# Nanobody designs against La-related protein 1C

The target is the HTH La-type RNA-binding domain of La-related protein 1C from Arabidopsis thaliana.

Target sequence: HYQDPPLHMKLHKQIQYYFSDENLITDIYLRGFMNNEGFVPLRVVAGFKKVAELTDNIQQIVEALQNSPHVEVQGDFIRKRDNWQNWVLR

Starting nanobody, numbered sequentially along the chain: QLQLVESGGGLVQAGGSLRLSCTASGSVLAMGWFRQGPGKEREFVASINWSNGNTYYVDSVKGRFTISRDNAKNTLYLQMNSLKSEDTAVYYCAATARGGIYNPVHWGKGTRVTVSS

Predicted structure:
């Protein structure tokens, strides 16, 4: 039988998708929260419907992303690791 | 090059309404509105994903502003109700489209909205 993935894997996959090239091409909303260094407040990401349905606990989000090769978390902020400069609004 | 042409700005009294329009000259993947008030940085107002129609708003405009689109006219709208003095800004249409190495956002020239008290 199919086993449901653990919460940390669901959070990890979903949040990495938001910062993927595939999503960022259309996601003016997410890009609108990027500062000049490409960082988005974690509370913004936590408020996305698919994340909020999984958890209301920011610390679980941080823990799910500690080893991500695609995003980095610094304090209360998150950004795409590679080529974040290409996605900042000018 | 993708061209974005805004219209609908003007002077309005607090509590009033305006409707902004933005027509794109070609295919878009998403469109939205940003604004820049006096002495402030440009900020996100609202956006719509062109394929699925999902809409997004900054908290300060929820319940007062409505973003919508007309696919046949390739036109984005922003209905602004219950306007406040803090809504005074130049409003910029923004769009993403396929093409380009760095996936730039395309910007209109802006349309000025002034809300008087």

All structures and binding outcomes here are computational predictions, not assay results.

1. N103->G leaves predicted binding about the same. The binder's N103 hydrogen-bonds through its backbone to target R31 and rests against target W87, whereas glycine only grazes target I25 and R31. New hydrogen bonds from binder Y102 to target N86 and from binder W107 to the backbone of target R90 may offset the loss. The starting design remains the running best.

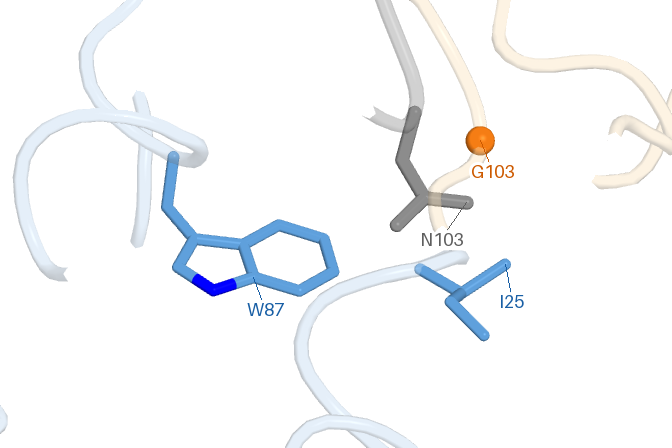
N103->G near target I25 and W87, with the old side chain in gray, the new residue in orange and target residues in blue. These views use one predicted model apiece and draw its polar contacts as dashes; the text counts only contacts that most of the models share.

2. A30->M/Y102->N is strongly disfavored by the calculation. In the running best, binder A30 sits against target T26 and binder Y102 against target N86. After the changes, the nanobody cannot be placed reliably. Methionine may crowd a site suited to a small residue, and asparagine lacks tyrosine's broad ring, but their effects cannot be separated.

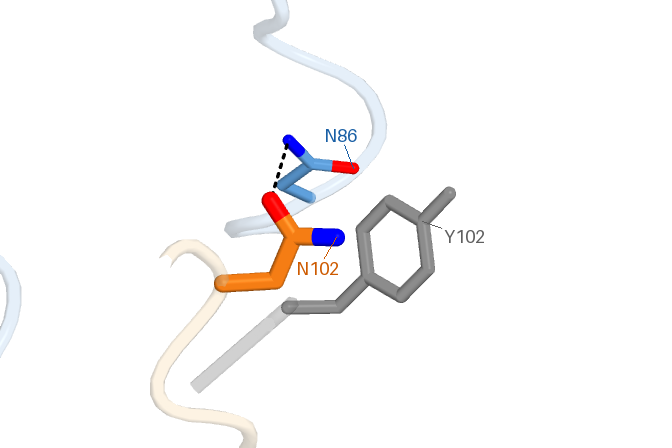
Y102->N, shown with target N86.

3. T96->V/I101->L is about level by the score and is not kept. Valine resembles threonine in shape but has no hydroxyl, so binder position 96 still touches target I25 while losing the hydrogen bond to its backbone. Neither residue at binder position 101 makes a lasting contact. Compensation may come from elsewhere: binder Y102 meets target I25, binder N103 meets target N86, and binder W107 hydrogen-bonds to the backbone of target R90.

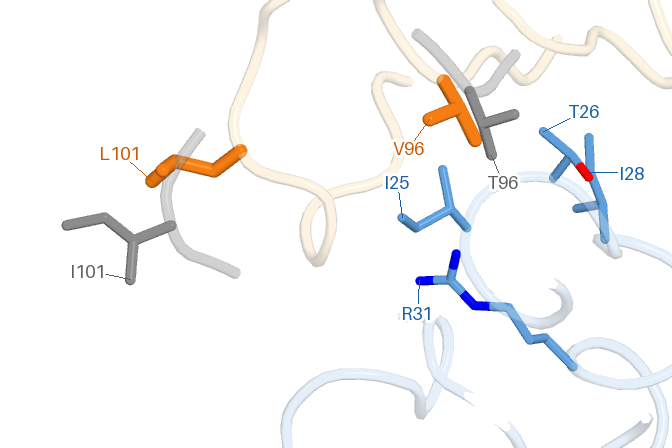
T96->V/I101->L with target I25, T26, I28 and R31.

4. S51->N/T96->I is predicted to bind more weakly. Binder position 51 stays off the interface, while the larger isoleucine at 96 leaves target I25 and its backbone hydrogen bond for target T26 and I28. The binder gains contacts with target F33, I28 and R90, but its A30, F34 and Y56 lose target T26, L89 and Y29, respectively. This suggests that extra bulk at 96 shifts how the nanobody sits, though that change is not isolated.

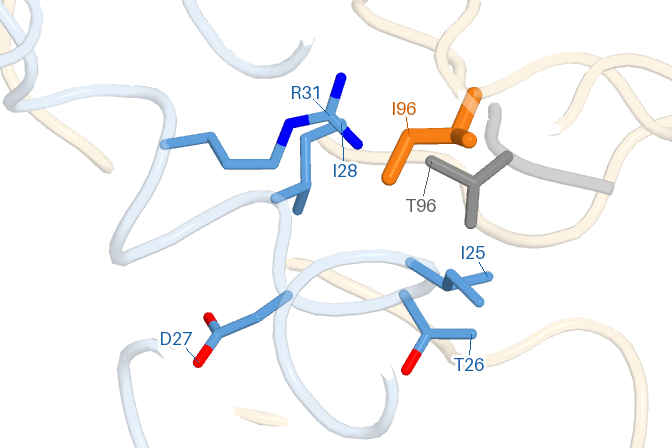
T96->I among target I25, T26, D27, I28 and R31.

5. G32->W/S47->R/N103->F is expected to hurt badly. Binder G32 and S47 are small residues next to target I28, the first only just reaching it, and binder N103 engages target R31 and W87. No dependable bound arrangement emerges with the larger side chains. Crowding around target I28 is a plausible cause, although the phenylalanine could also contribute.

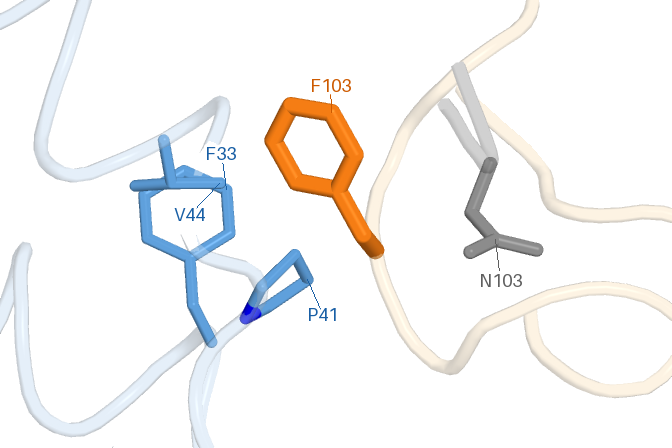
N103->F with target F33, P41 and V44, the old binder overlaid on the new pose.

6. Y102->H/V105->T is far inferior by the score. Binder Y102 lies against target N86 and binder V105 against target L89 in the running best; the new complex is too uncertain for contacts to be assigned. Histidine offers a smaller, more polar ring, and threonine puts a hydroxyl where a methyl suits the target's leucine, so lost nonpolar packing may be responsible.

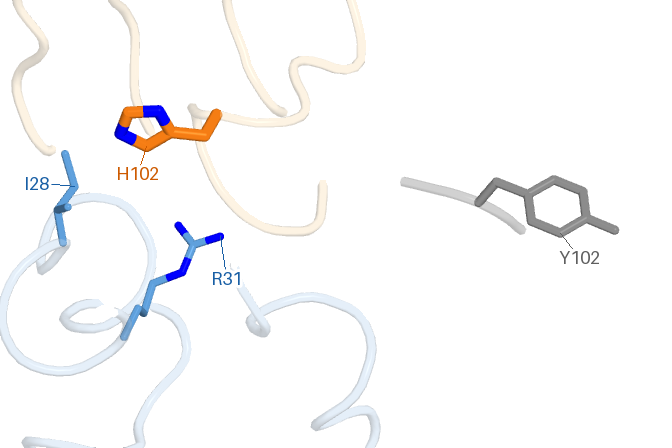
Y102->H with target I28 and R31, the old binder superimposed on the new pose.

7. R98->A/N103->G/P104->L is predicted to bind more tightly and becomes the running best. Binder G103 keeps the backbone hydrogen bond to target R31 but gives up target W87. Binder positions 98 and 104 have no stable target contact before or after. The gain appears at binder Y102, which now hydrogen-bonds to target D21 and nestles against target D21 and I25. Since N103->G alone is neutral in design 1, the changes at 98 or 104 probably matter, perhaps by reshaping the loop so that the tyrosine hydroxyl can reach the carboxylate.

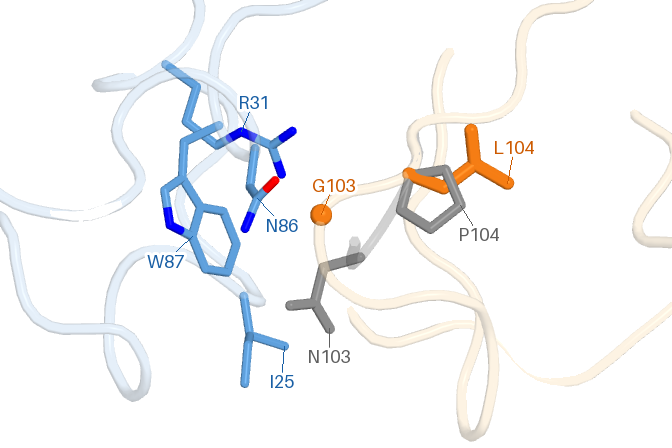
N103->G/P104->L with target I25, R31, N86 and W87.

8. S51->G/N52->T is slightly favored by the calculation, and both changes are carried forward. Neither binder position holds a contact with the target in either design, so the contacts do not explain this small gain.

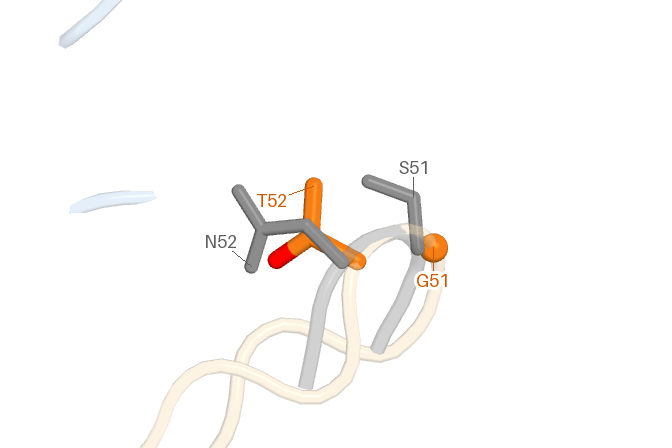
S51->G/N52->T, with no target residue near enough to draw.

9. A30->S/M31->G/N49->Y is predicted to bind much more weakly. Binder S30 gains a hydrogen bond to the backbone of target T26, but binder Y49 merely leans on that threonine, where asparagine forms a hydrogen bond. Binder position 31 skims target I28 either way. Although binder L29 also picks up target T26, binder F44 and Y56 lose target I28 and Y29, and binder T96 loses its bond to target I25. The rearrangement around target T26 seems to cost the neighboring hydrophobic contacts.

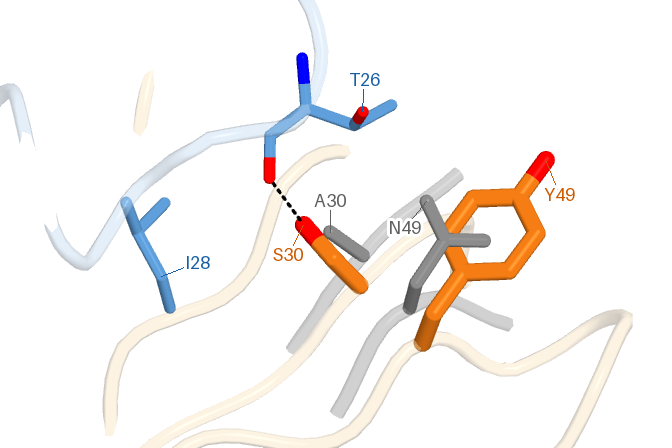
A30->S/N49->Y beside target T26 and I28.

10. G103->L/V105->T is heavily disfavored by the calculation. The running best uses the backbone of binder G103 to bond with target R31, and binder V105 to cover target L89; the new design has no trustworthy placement. Leucine may not fit the loop's shape. V105->T also appears in design 6, which casts suspicion on a polar residue there without isolating it.

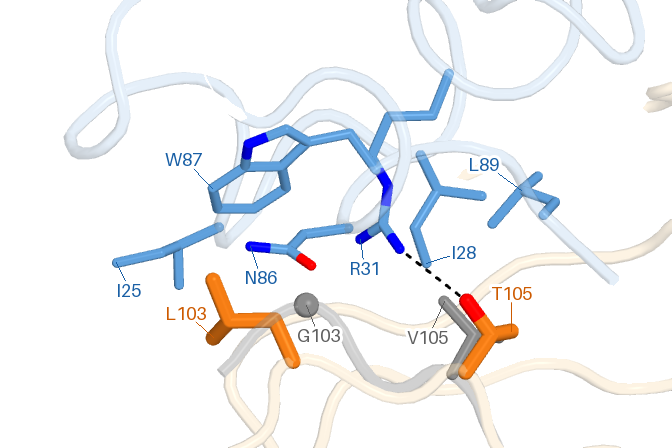
G103->L/V105->T with target I25, I28, R31, N86, W87 and L89.

11. T96->I/I101->L/G103->N is inferior by the score. The restored binder N103 keeps the backbone bond to target R31 and adds contact with target N86 and W87, while binder L101 finds no steady partner. As in design 4, binder I96 trades the hydrogen bond to target I25 for contact with target T26 and I28. Binder L29, A30 and F34 gain packing in that same patch, but binder N49 loses its hydrogen bond to target T26. Isoleucine is again a likely culprit, and added contacts need not mean a better fit.

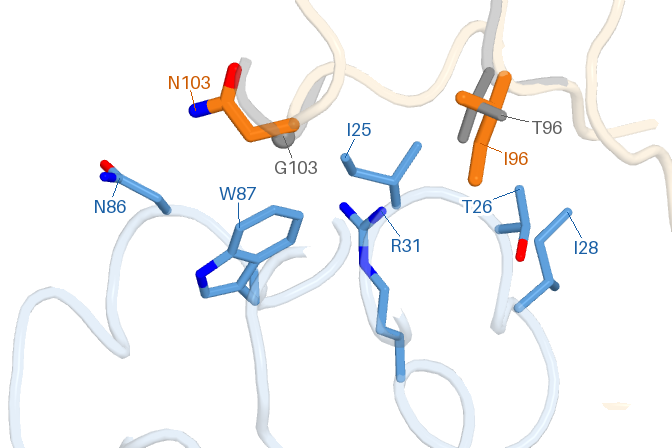
T96->I/G103->N with target I25, T26, I28, R31, N86 and W87.

12. L29->T/A30->Q is expected to hurt a great deal. Binder T29 settles against target T26, which leucine only brushes. Binder Q30 reaches beyond alanine's contact with target T26 to cover D27 and I28 as well, hydrogen-bonding to the target backbone at T26 and I28. Meanwhile binder F44 slides from target I28 to G32 and F33, binder V58 meets target F33, and binder N49 and T96 lose their hydrogen bonds. The long glutamine may win its contacts by displacing the rest of the interface.

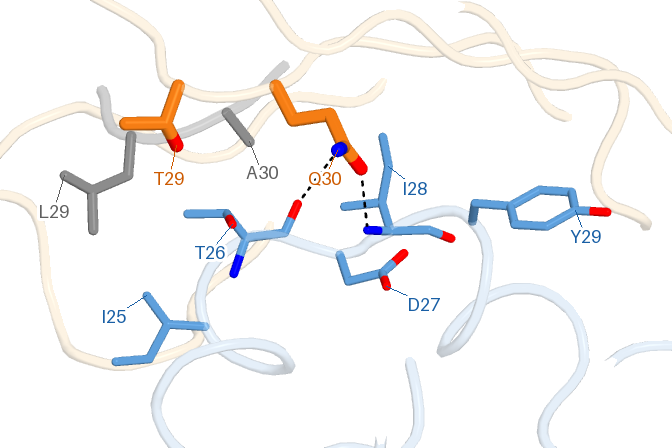
L29->T/A30->Q along target I25 through Y29.

13. T96->V is favored by the calculation and gives a new running best. The hydrogen bond to the backbone of target I25 disappears, leaving binder V96 in light contact with target I25, I28 and R31, and binder L29 closes onto target T26. A nonpolar side chain of threonine's size may suit the nearby isoleucines without the displacement seen with I96. The same change is neutral alongside I101->L in design 3, so its value seems to depend on the surrounding sequence.

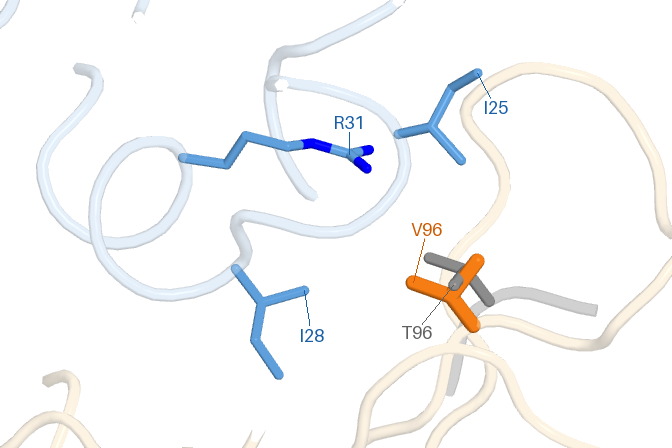
T96->V near target I25, I28 and R31.

14. With N49->Y/V96->E/V105->N, binding is predicted to be far weaker. No reliable complex is available to compare with the running best, where binder N49 bonds to target T26, binder V96 lies near target I25 and I28, and binder V105 meets target L89. Each change has a possible cost: a bulky ring replaces a compact hydrogen-bonding group, a charge approaches the isoleucines, and an amide faces the leucine.

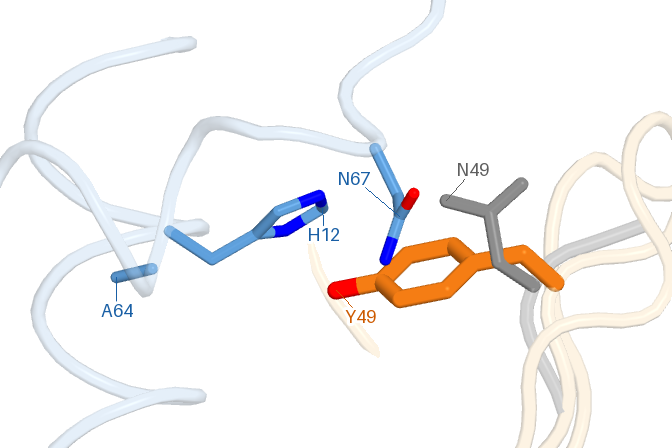
N49->Y with target H12, A64 and N67, the old binder overlaid on the new pose.

15. N49->W/Y102->F is greatly inferior by the score. The changes remove the binder amide that bonds to target T26 and the binder hydroxyl suited to target D21, and the nanobody's position becomes uncertain. Phenylalanine could in principle preserve tyrosine's packing against target D21 and W87, so lost hydrogen bonds or the bulk of tryptophan are likelier explanations.

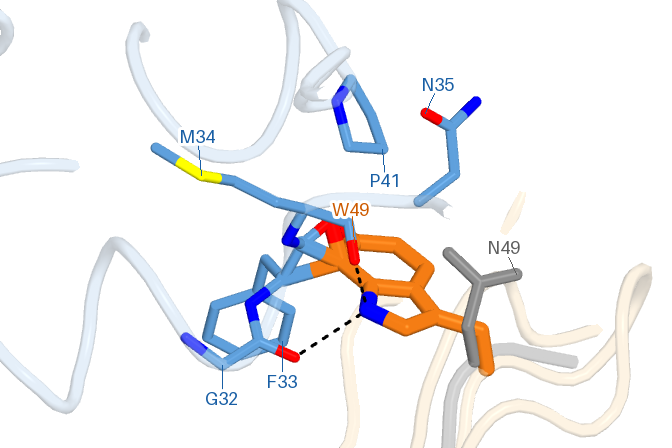
N49->W with target G32, F33, M34, N35 and P41, the old binder superimposed on the new pose.

16. I101->L makes little difference to predicted binding and is not carried forward. Neither side chain engages the target consistently. Binder V96 sits more firmly on target I25, while binder Y102 loses its hydrogen bond to target D21 and binder W107 loses target L89. These shifts may cancel, and they suggest that the bond to target D21 is not indispensable.

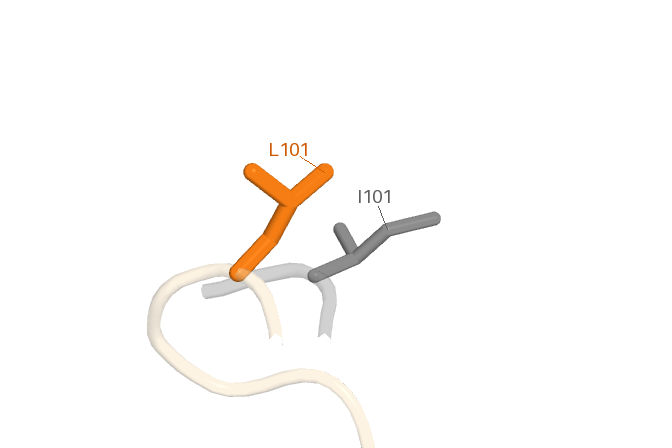
I101->L, with no target residue within drawing distance.

17. G51->N is neither favored nor disfavored by the calculation, and the running best stands. Binder position 51 has no persistent target contact with either residue, consistent with a tolerant site away from the interface.

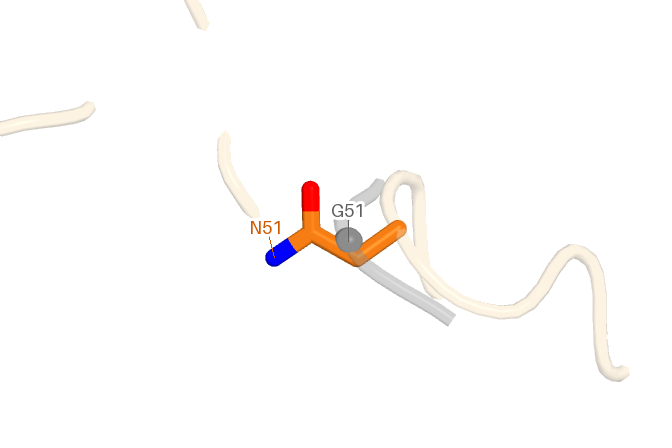
G51->N, with no target residue close enough to show.

The best design overall is design 13, which carries S51->G/N52->T/T96->V/R98->A/N103->G/P104->L, accumulated through designs 7, 8 and 13. It is far superior to the starting nanobody by the score, although confidence in its modelled interface is only moderate.

Final sequence: QLQLVESGGGLVQAGGSLRLSCTASGSVLAMGWFRQGPGKEREFVASINWGTGNTYYVDSVKGRFTISRDNAKNTLYLQMNSLKSEDTAVYYCAAVAAGGIYGLVHWGKGTRVTVSS

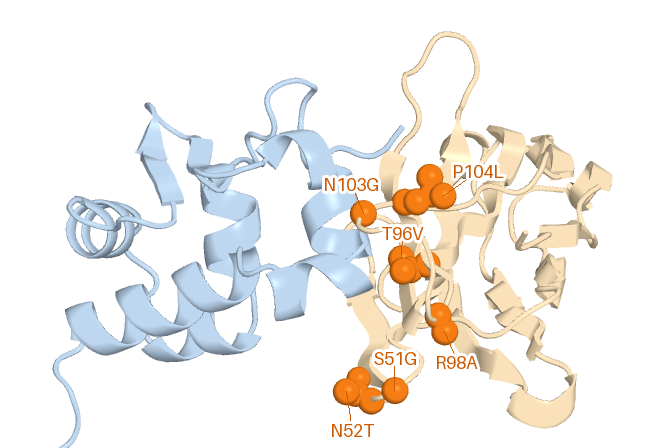
The whole final complex, with the target in pale blue, the binder in pale orange and side chains that differ from the start as orange spheres.

The predictions favor a binder that covers the target's helical surface from I25 to F33, and its loop residue L89, with mostly nonpolar side chains. Binder F44 lies across target I28, Y29 and F33, supported by binder S47 on target I28 and binder Y56 on target Y29. Binder F34, V105 and W107 gather around target L89, with F34 also touching target G32. These aromatic residues are never varied, so their importance is inferred from contacts alone.

Around target T26, the favored arrangement is a hydrophobic L29, a small A30 and a hydrogen-bonding N49 on the binder. In the binder's long loop, it is a compact valine at 96, a tyrosine at 102 reaching target D21 and W87, and a glycine at 103 whose backbone bonds to target R31. Binder A98 and L104 are worth keeping together with G103, since the group is expected to help even though those two residues make no steady contact. Binder positions 51 and 101 appear to tolerate the modest changes tried.

The predictions disfavor designs with long or bulky side chains at binder positions 30, 32, 47, 49 or 103, isoleucine or glutamate at 96, a polar residue at 105, or a replacement for Y102. Each of these warnings comes from combined changes, so none is established individually. New local contacts are not expected to help when they come at the expense of the binder's existing hold on target T26, I28 and Y29.